Client: The site on this tetratricopeptide repeat protein from Bacteroidota is mostly helical, with hydrophobic side chains lying among glutamates, lysines and an arginine. How does a nanobody cover the greasy parts while accommodating both kinds of charge?

The target is: MNTPPTRLQQLLAFYDADPNDAFTIYALATEYRAQEPEKAWGYYEKLLAEHPDYVGTYYHAGKLLEQFDKKNEAEKVYRTGLVVARKAGQQHAASELMQALNACLGLDYEDD

The starting nanobody is: QVQLQESGGGLVQPGGSLRLSCAASGTSIEYLYMGWYRQAPGKERELVASITPLGRINYAESVEGRFTISRDNVKNTLYLQMNSLKPEDTAMYYCRDIITDSWGQGTQVTVSS

Consultant: We can take it one mutant at a time, comparing each with the working design, the best so far. Every structure and every gain, loss or neutral effect here is a computed estimate, not a measurement. Numbering is sequential along each chain and follows no antibody scheme.

Client: What does Tyr31→Lys do in the nanobody's CDR1?

Consultant: Predicted affinity is much lower. Tyr31 lies against the target's Lys76 and Arg79 and makes a backbone hydrogen bond to Thr80. With lysine, the model finds no reliable binding arrangement. Losing the ring may be costly, and a positive charge beside two others could add to that.

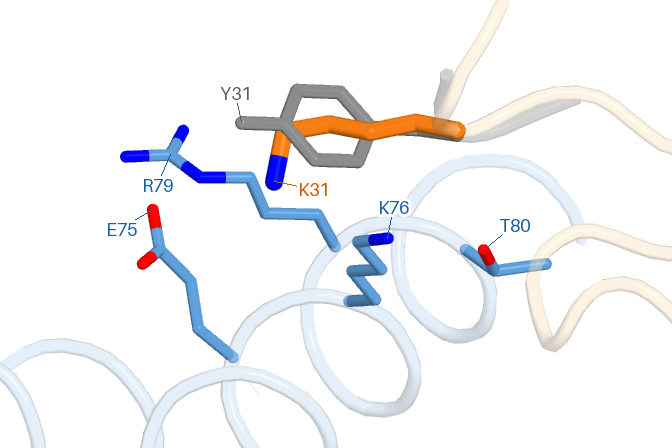
Tyr31→Lys overlaid on the earlier pose near target Lys76, Arg79 and Thr80, with the old side chain gray, the new one orange and target residues blue. Dashes in these pictures mark polar contacts in a single prediction; the discussion ignores those that don't recur across predictions.

Client: And Ile99→Tyr, in CDR3?

Consultant: That mutant is far less likely to bind, by the model. Ile99 rests on the target's Pro52 and Val84, whereas the mutant cannot be placed with confidence. A long, polar-tipped ring may be too bulky for this hydrophobic spot.

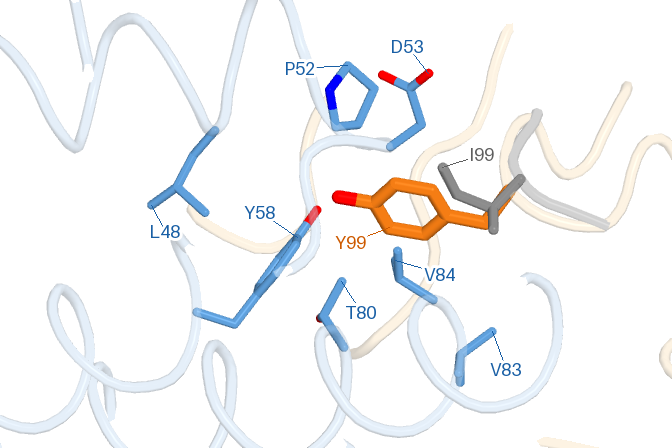
Ile99→Tyr overlaid on the earlier pose, with target Pro52, Val83 and Val84.

Client: What about Tyr31→Arg?

Consultant: It is expected to be a much weaker binder. Tyrosine's contacts with target Lys76, Arg79 and Thr80 give way to an uncertain pose. Arginine has a flat end group, but like lysine it brings positive charge to a positive patch.

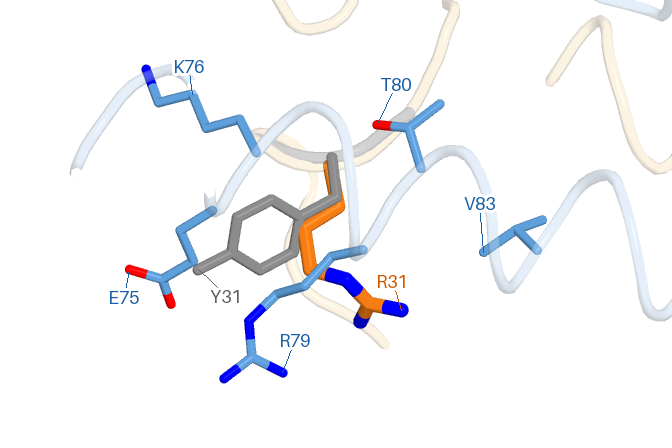
Tyr31→Arg overlaid on the earlier pose, with target Lys76, Arg79 and Thr80.

Client: How does Thr52→Val fare in CDR2?

Consultant: Predicted affinity is higher, and this becomes the working design. Thr52 sits against the target's Ala49, which valine only grazes, while the nanobody's Leu32 gains contact with target Val83. Exchanging a hydroxyl for a methyl may let the loops settle differently, so the benefit could be indirect.

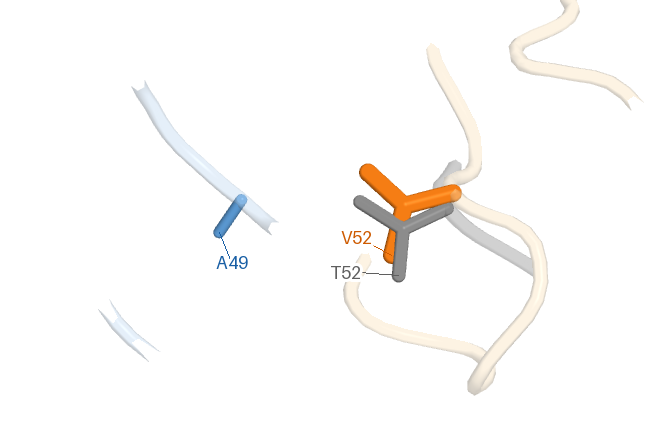
Thr52→Val beside target Ala49.

Client: With Val52 in place, what does Thr100→Gln do in CDR3?

Consultant: The model makes it more likely to bind, so Gln100 is carried forward too. Threonine hardly reaches the target's Val83 and Lys87, whereas glutamine lies against Val83. Its extra length probably supplies the reach.

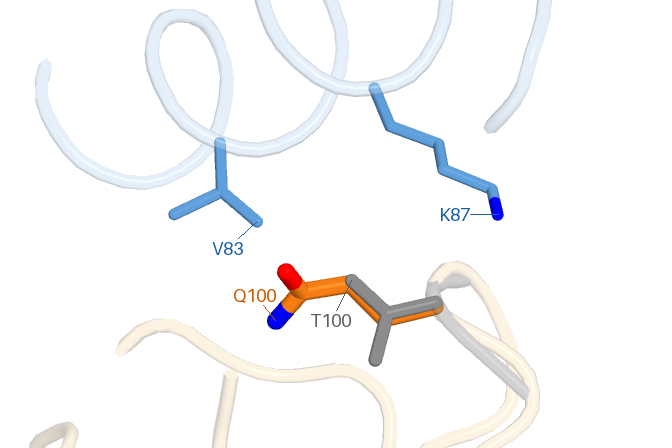
Thr100→Gln with target Val83 and Lys87.

Client: And Gln100→Asp at that same position?

Consultant: Predicted affinity is much lower. Aspartate forms a salt bridge with the target's Lys87, but both it and the nanobody's Leu32 lose hold of target Val83. Covering that valine seems to be worth more than an ion pair, which must compete with water.

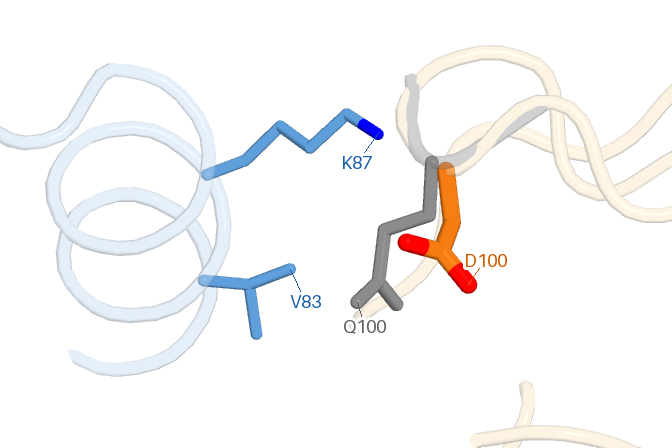
Gln100→Asp with target Val83 and Lys87.

Client: What happens with Tyr31→Thr in CDR1?

Consultant: Binding is far less likely, by the model. No dependable pose remains once the ring against target Lys76 and Arg79 is gone. Threonine is neutral, so repulsion cannot explain all three replacements here. What they share is the loss of a broad aromatic surface.

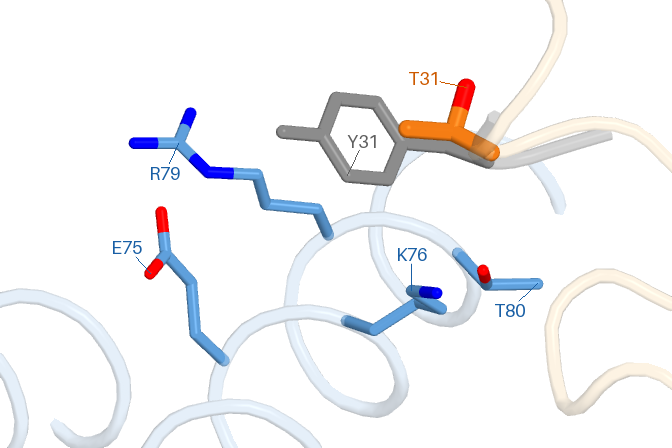
Tyr31→Thr overlaid on the earlier pose, with target Lys76, Arg79 and Thr80.

Client: Next door, what about Glu30→Phe?

Consultant: We should expect a much weaker binder. Glu30 both lies along the target's Lys76 and forms a salt bridge with it. Phenylalanine keeps the contact but cannot pair with the charge. That pairing may matter especially because Arg71, in the nanobody's framework, puts another positive charge near this lysine.

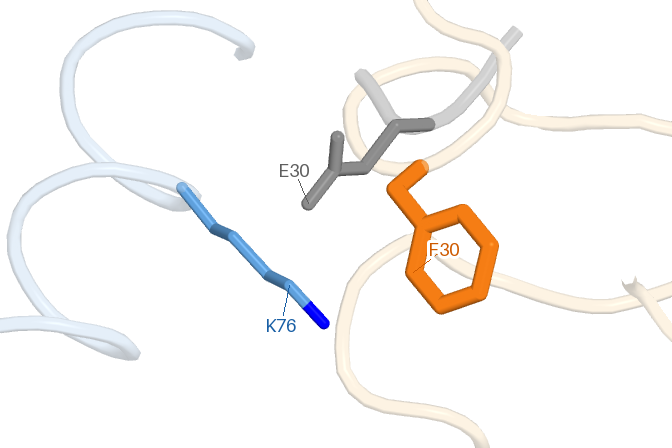
Glu30→Phe beside target Lys76.

Client: How does Leu54→Phe do in CDR2?

Consultant: Its predicted affinity is far lower. Leu54 nestles among the target's Trp41, Glu73, Lys76 and Val77. Phenylalanine keeps the last two but trades Trp41 and Glu73 for Leu48 and Thr80, and the nanobody's Pro53 gains a backbone hydrogen bond to Lys76. The new contacts evidently do not compensate, which suggests that shape matters in this pocket.

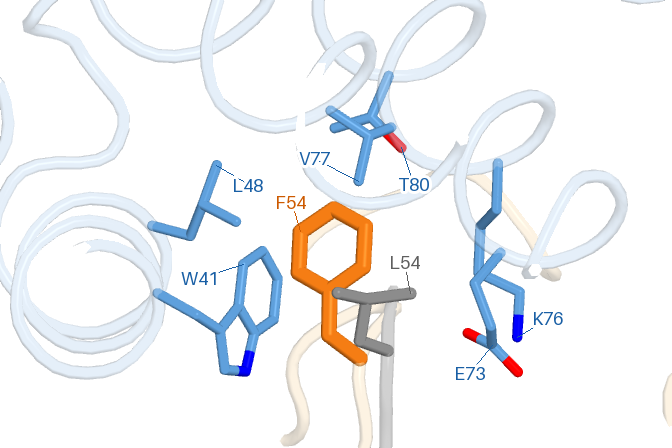
Leu54→Phe with target Trp41, Leu48, Glu73, Lys76, Val77 and Thr80.

Client: And Leu54→Thr?

Consultant: This mutant is much less likely to bind in the model, which cannot settle on a pose. Shorter and more polar than leucine, threonine probably leaves the space by target Trp41 and Val77 poorly filled.

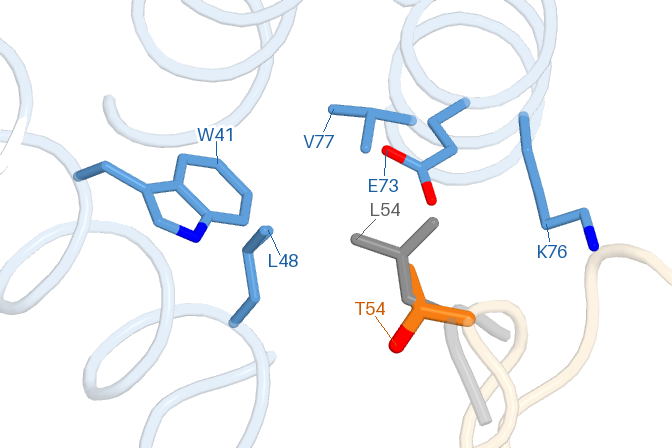
Leu54→Thr overlaid on the earlier pose, with target Trp41, Glu73, Lys76 and Val77.

Client: What does Tyr33→Asp do in CDR1?

Consultant: Predicted affinity is lower by a wide margin. In the working design, Tyr33 touches the target's Leu48, Pro52 and Thr80, and hydrogen-bonds to Tyr58 and the backbone of Leu48. The aspartate mutant has no trustworthy pose. A short, charged side chain presumably can neither cover that surface nor reach those partners.

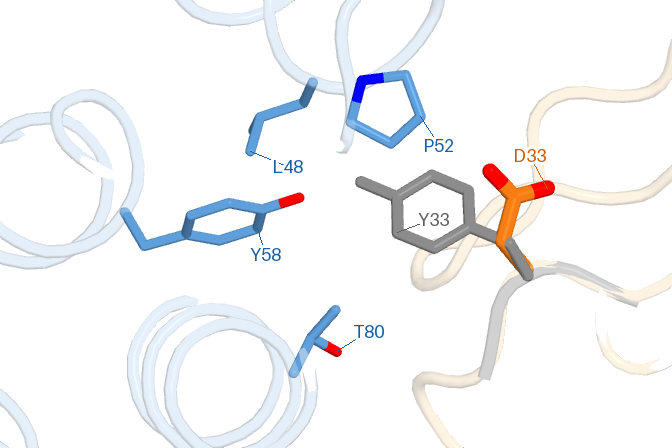
Tyr33→Asp overlaid on the earlier pose, with target Leu48, Pro52, Tyr58 and Thr80.

Client: What about Arg56→Tyr in CDR2?

Consultant: It is expected to be a far weaker binder. Arg56 forms salt bridges with the target's Glu45 and Glu50 and rests on Ala49. Tyrosine only touches and hydrogen-bonds to Glu45, and the nanobody's Pro53 loses a contact with target Lys76. One neutral hydrogen bond seems a poor substitute for a cation serving two carboxylates.

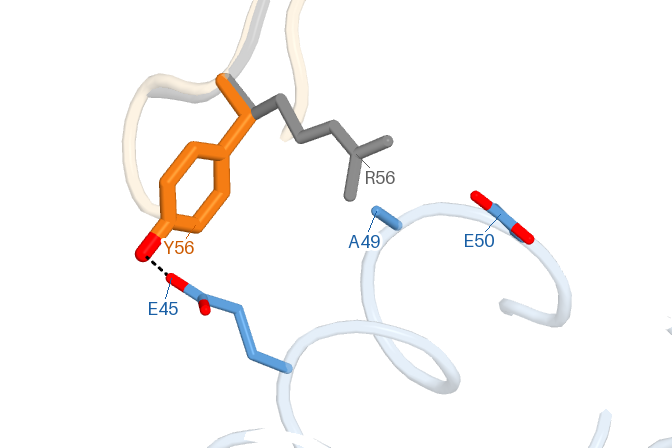
Arg56→Tyr with target Glu45, Ala49 and Glu50.

Client: And Tyr33→Phe?

Consultant: By the model, it is much less likely to bind, and its placement is uncertain. Only the hydroxyl is removed, so a ring alone appears insufficient. That points to tyrosine's hydrogen bonds with target Tyr58 and the Leu48 backbone as anchors.

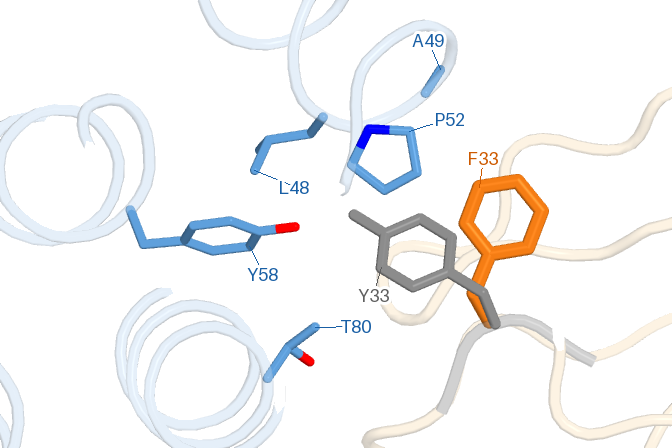
Tyr33→Phe overlaid on the earlier pose, with target Leu48, Pro52 and Tyr58.

Client: How does Ile98→Arg fare in CDR3?

Consultant: Predicted affinity is higher, and Arg98 joins Val52 and Gln100 in the working design. Isoleucine has no consistent contact with the target, while arginine lies against the target's Pro52. No salt bridge appears, so the gain may come from the reach of its long side chain.

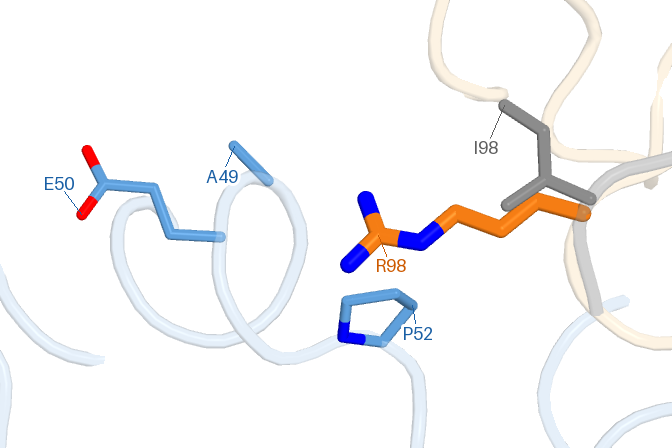
Ile98→Arg with target Ala49, Glu50 and Pro52.

Client: What about its neighbor, with Ile99→Val?

Consultant: Predicted affinity is essentially unchanged, and the working design keeps isoleucine. Ile99 by now touches the target's Pro52, Val83, Val84 and Lys87, and valine retains Val84 and Lys87. Those may be the contacts that count. Set beside the tyrosine mutant, this suggests that a compact, branched hydrophobe suits the spot.

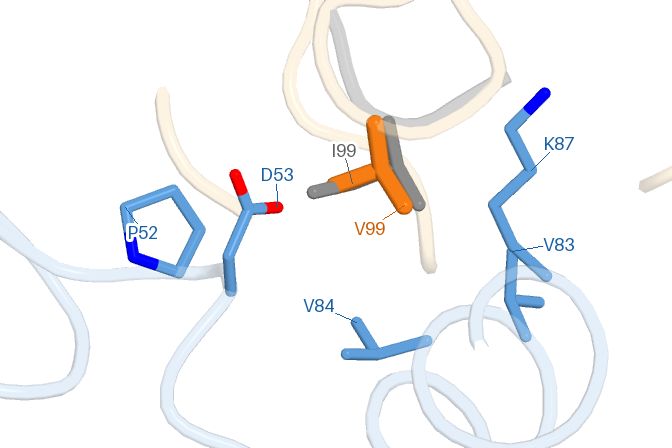
Ile99→Val with target Pro52, Val83, Val84 and Lys87.

Client: What does Leu54→Pro do in CDR2?

Consultant: A much weaker binder is expected, with no convincing pose. Proline is nonpolar, but it probably lacks leucine's reach toward target Trp41 and Val77, and its ring may also distort the loop.

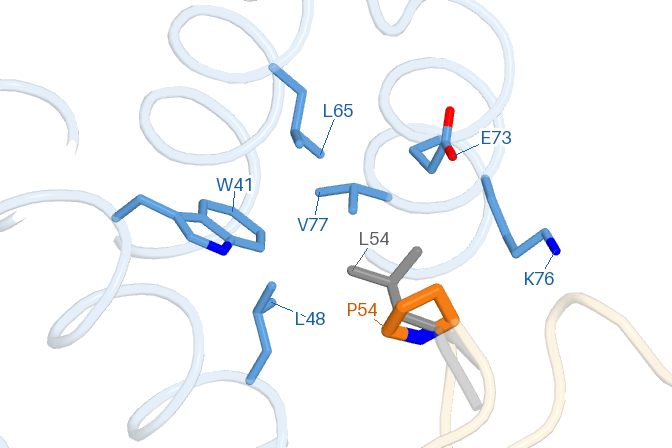
Leu54→Pro overlaid on the earlier pose, with target Trp41, Glu73, Lys76 and Val77.

Client: And Leu54→Gln?

Consultant: Predicted affinity is far lower. In place of leucine's snug fit, glutamine merely brushes the target's Leu48, Lys76 and Val77. The nanobody shifts, and its Arg56 loses the salt bridge to target Glu45. Taken together, the substitutions here suggest that the pocket needs both leucine's shape and its nonpolar character.

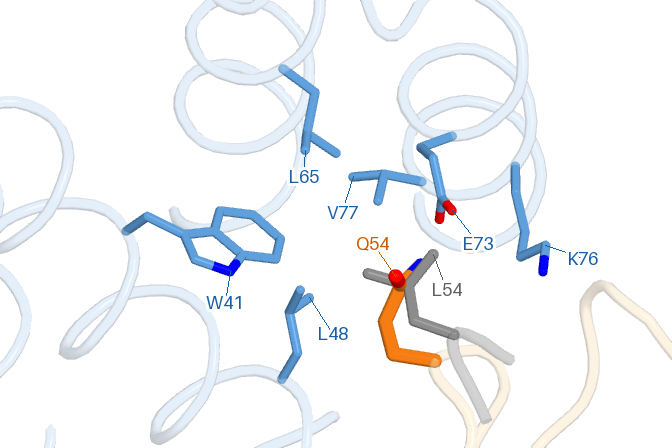
Leu54→Gln with target Trp41, Leu48, Lys76 and Val77.

Client: Which design comes out best overall?

Consultant: The one carrying Thr52→Val, Thr100→Gln and Ile98→Arg. Its predicted affinity is much higher than the starting nanobody's, and its interface is modelled with confidence.

Its sequence is: QVQLQESGGGLVQPGGSLRLSCAASGTSIEYLYMGWYRQAPGKERELVASIVPLGRINYAESVEGRFTISRDNVKNTLYLQMNSLKPEDTAMYYCRDRIQDSWGQGTQVTVSS

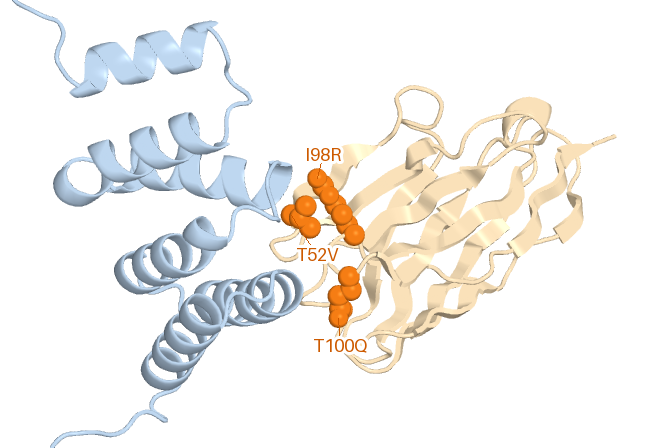
The final complex, with the target pale blue, the nanobody pale orange and the side chains that differ from the start as orange spheres.

Client: So what does this target want from a binder?

Consultant: The predictions favor two tyrosines and a leucine as anchors. The nanobody's Tyr31 lays a ring against target Lys76 and Arg79, Tyr33 supplies a ring and hydrogen bonds by target Leu48 and Tyr58, and Leu54 fills the pocket at target Trp41 and Val77. They also favor opposite charges in two places, with the nanobody's Glu30 meeting target Lys76 and its Arg56 meeting target Glu45 and Glu50.

Around these, the model prefers valine to threonine at nanobody position 52, isoleucine or valine at 99 against target Val84, and long side chains, Arg98 and Gln100, that reach target Pro52 and Val83 respectively.

It argues against positive or small side chains at 31, losing the hydroxyl at 33, changing shape or polarity at 54, a bulky ring at 99, and aromatics in place of the charges at 30 and 56. Nor does it reward a new salt bridge that comes at the cost of covering target Val83.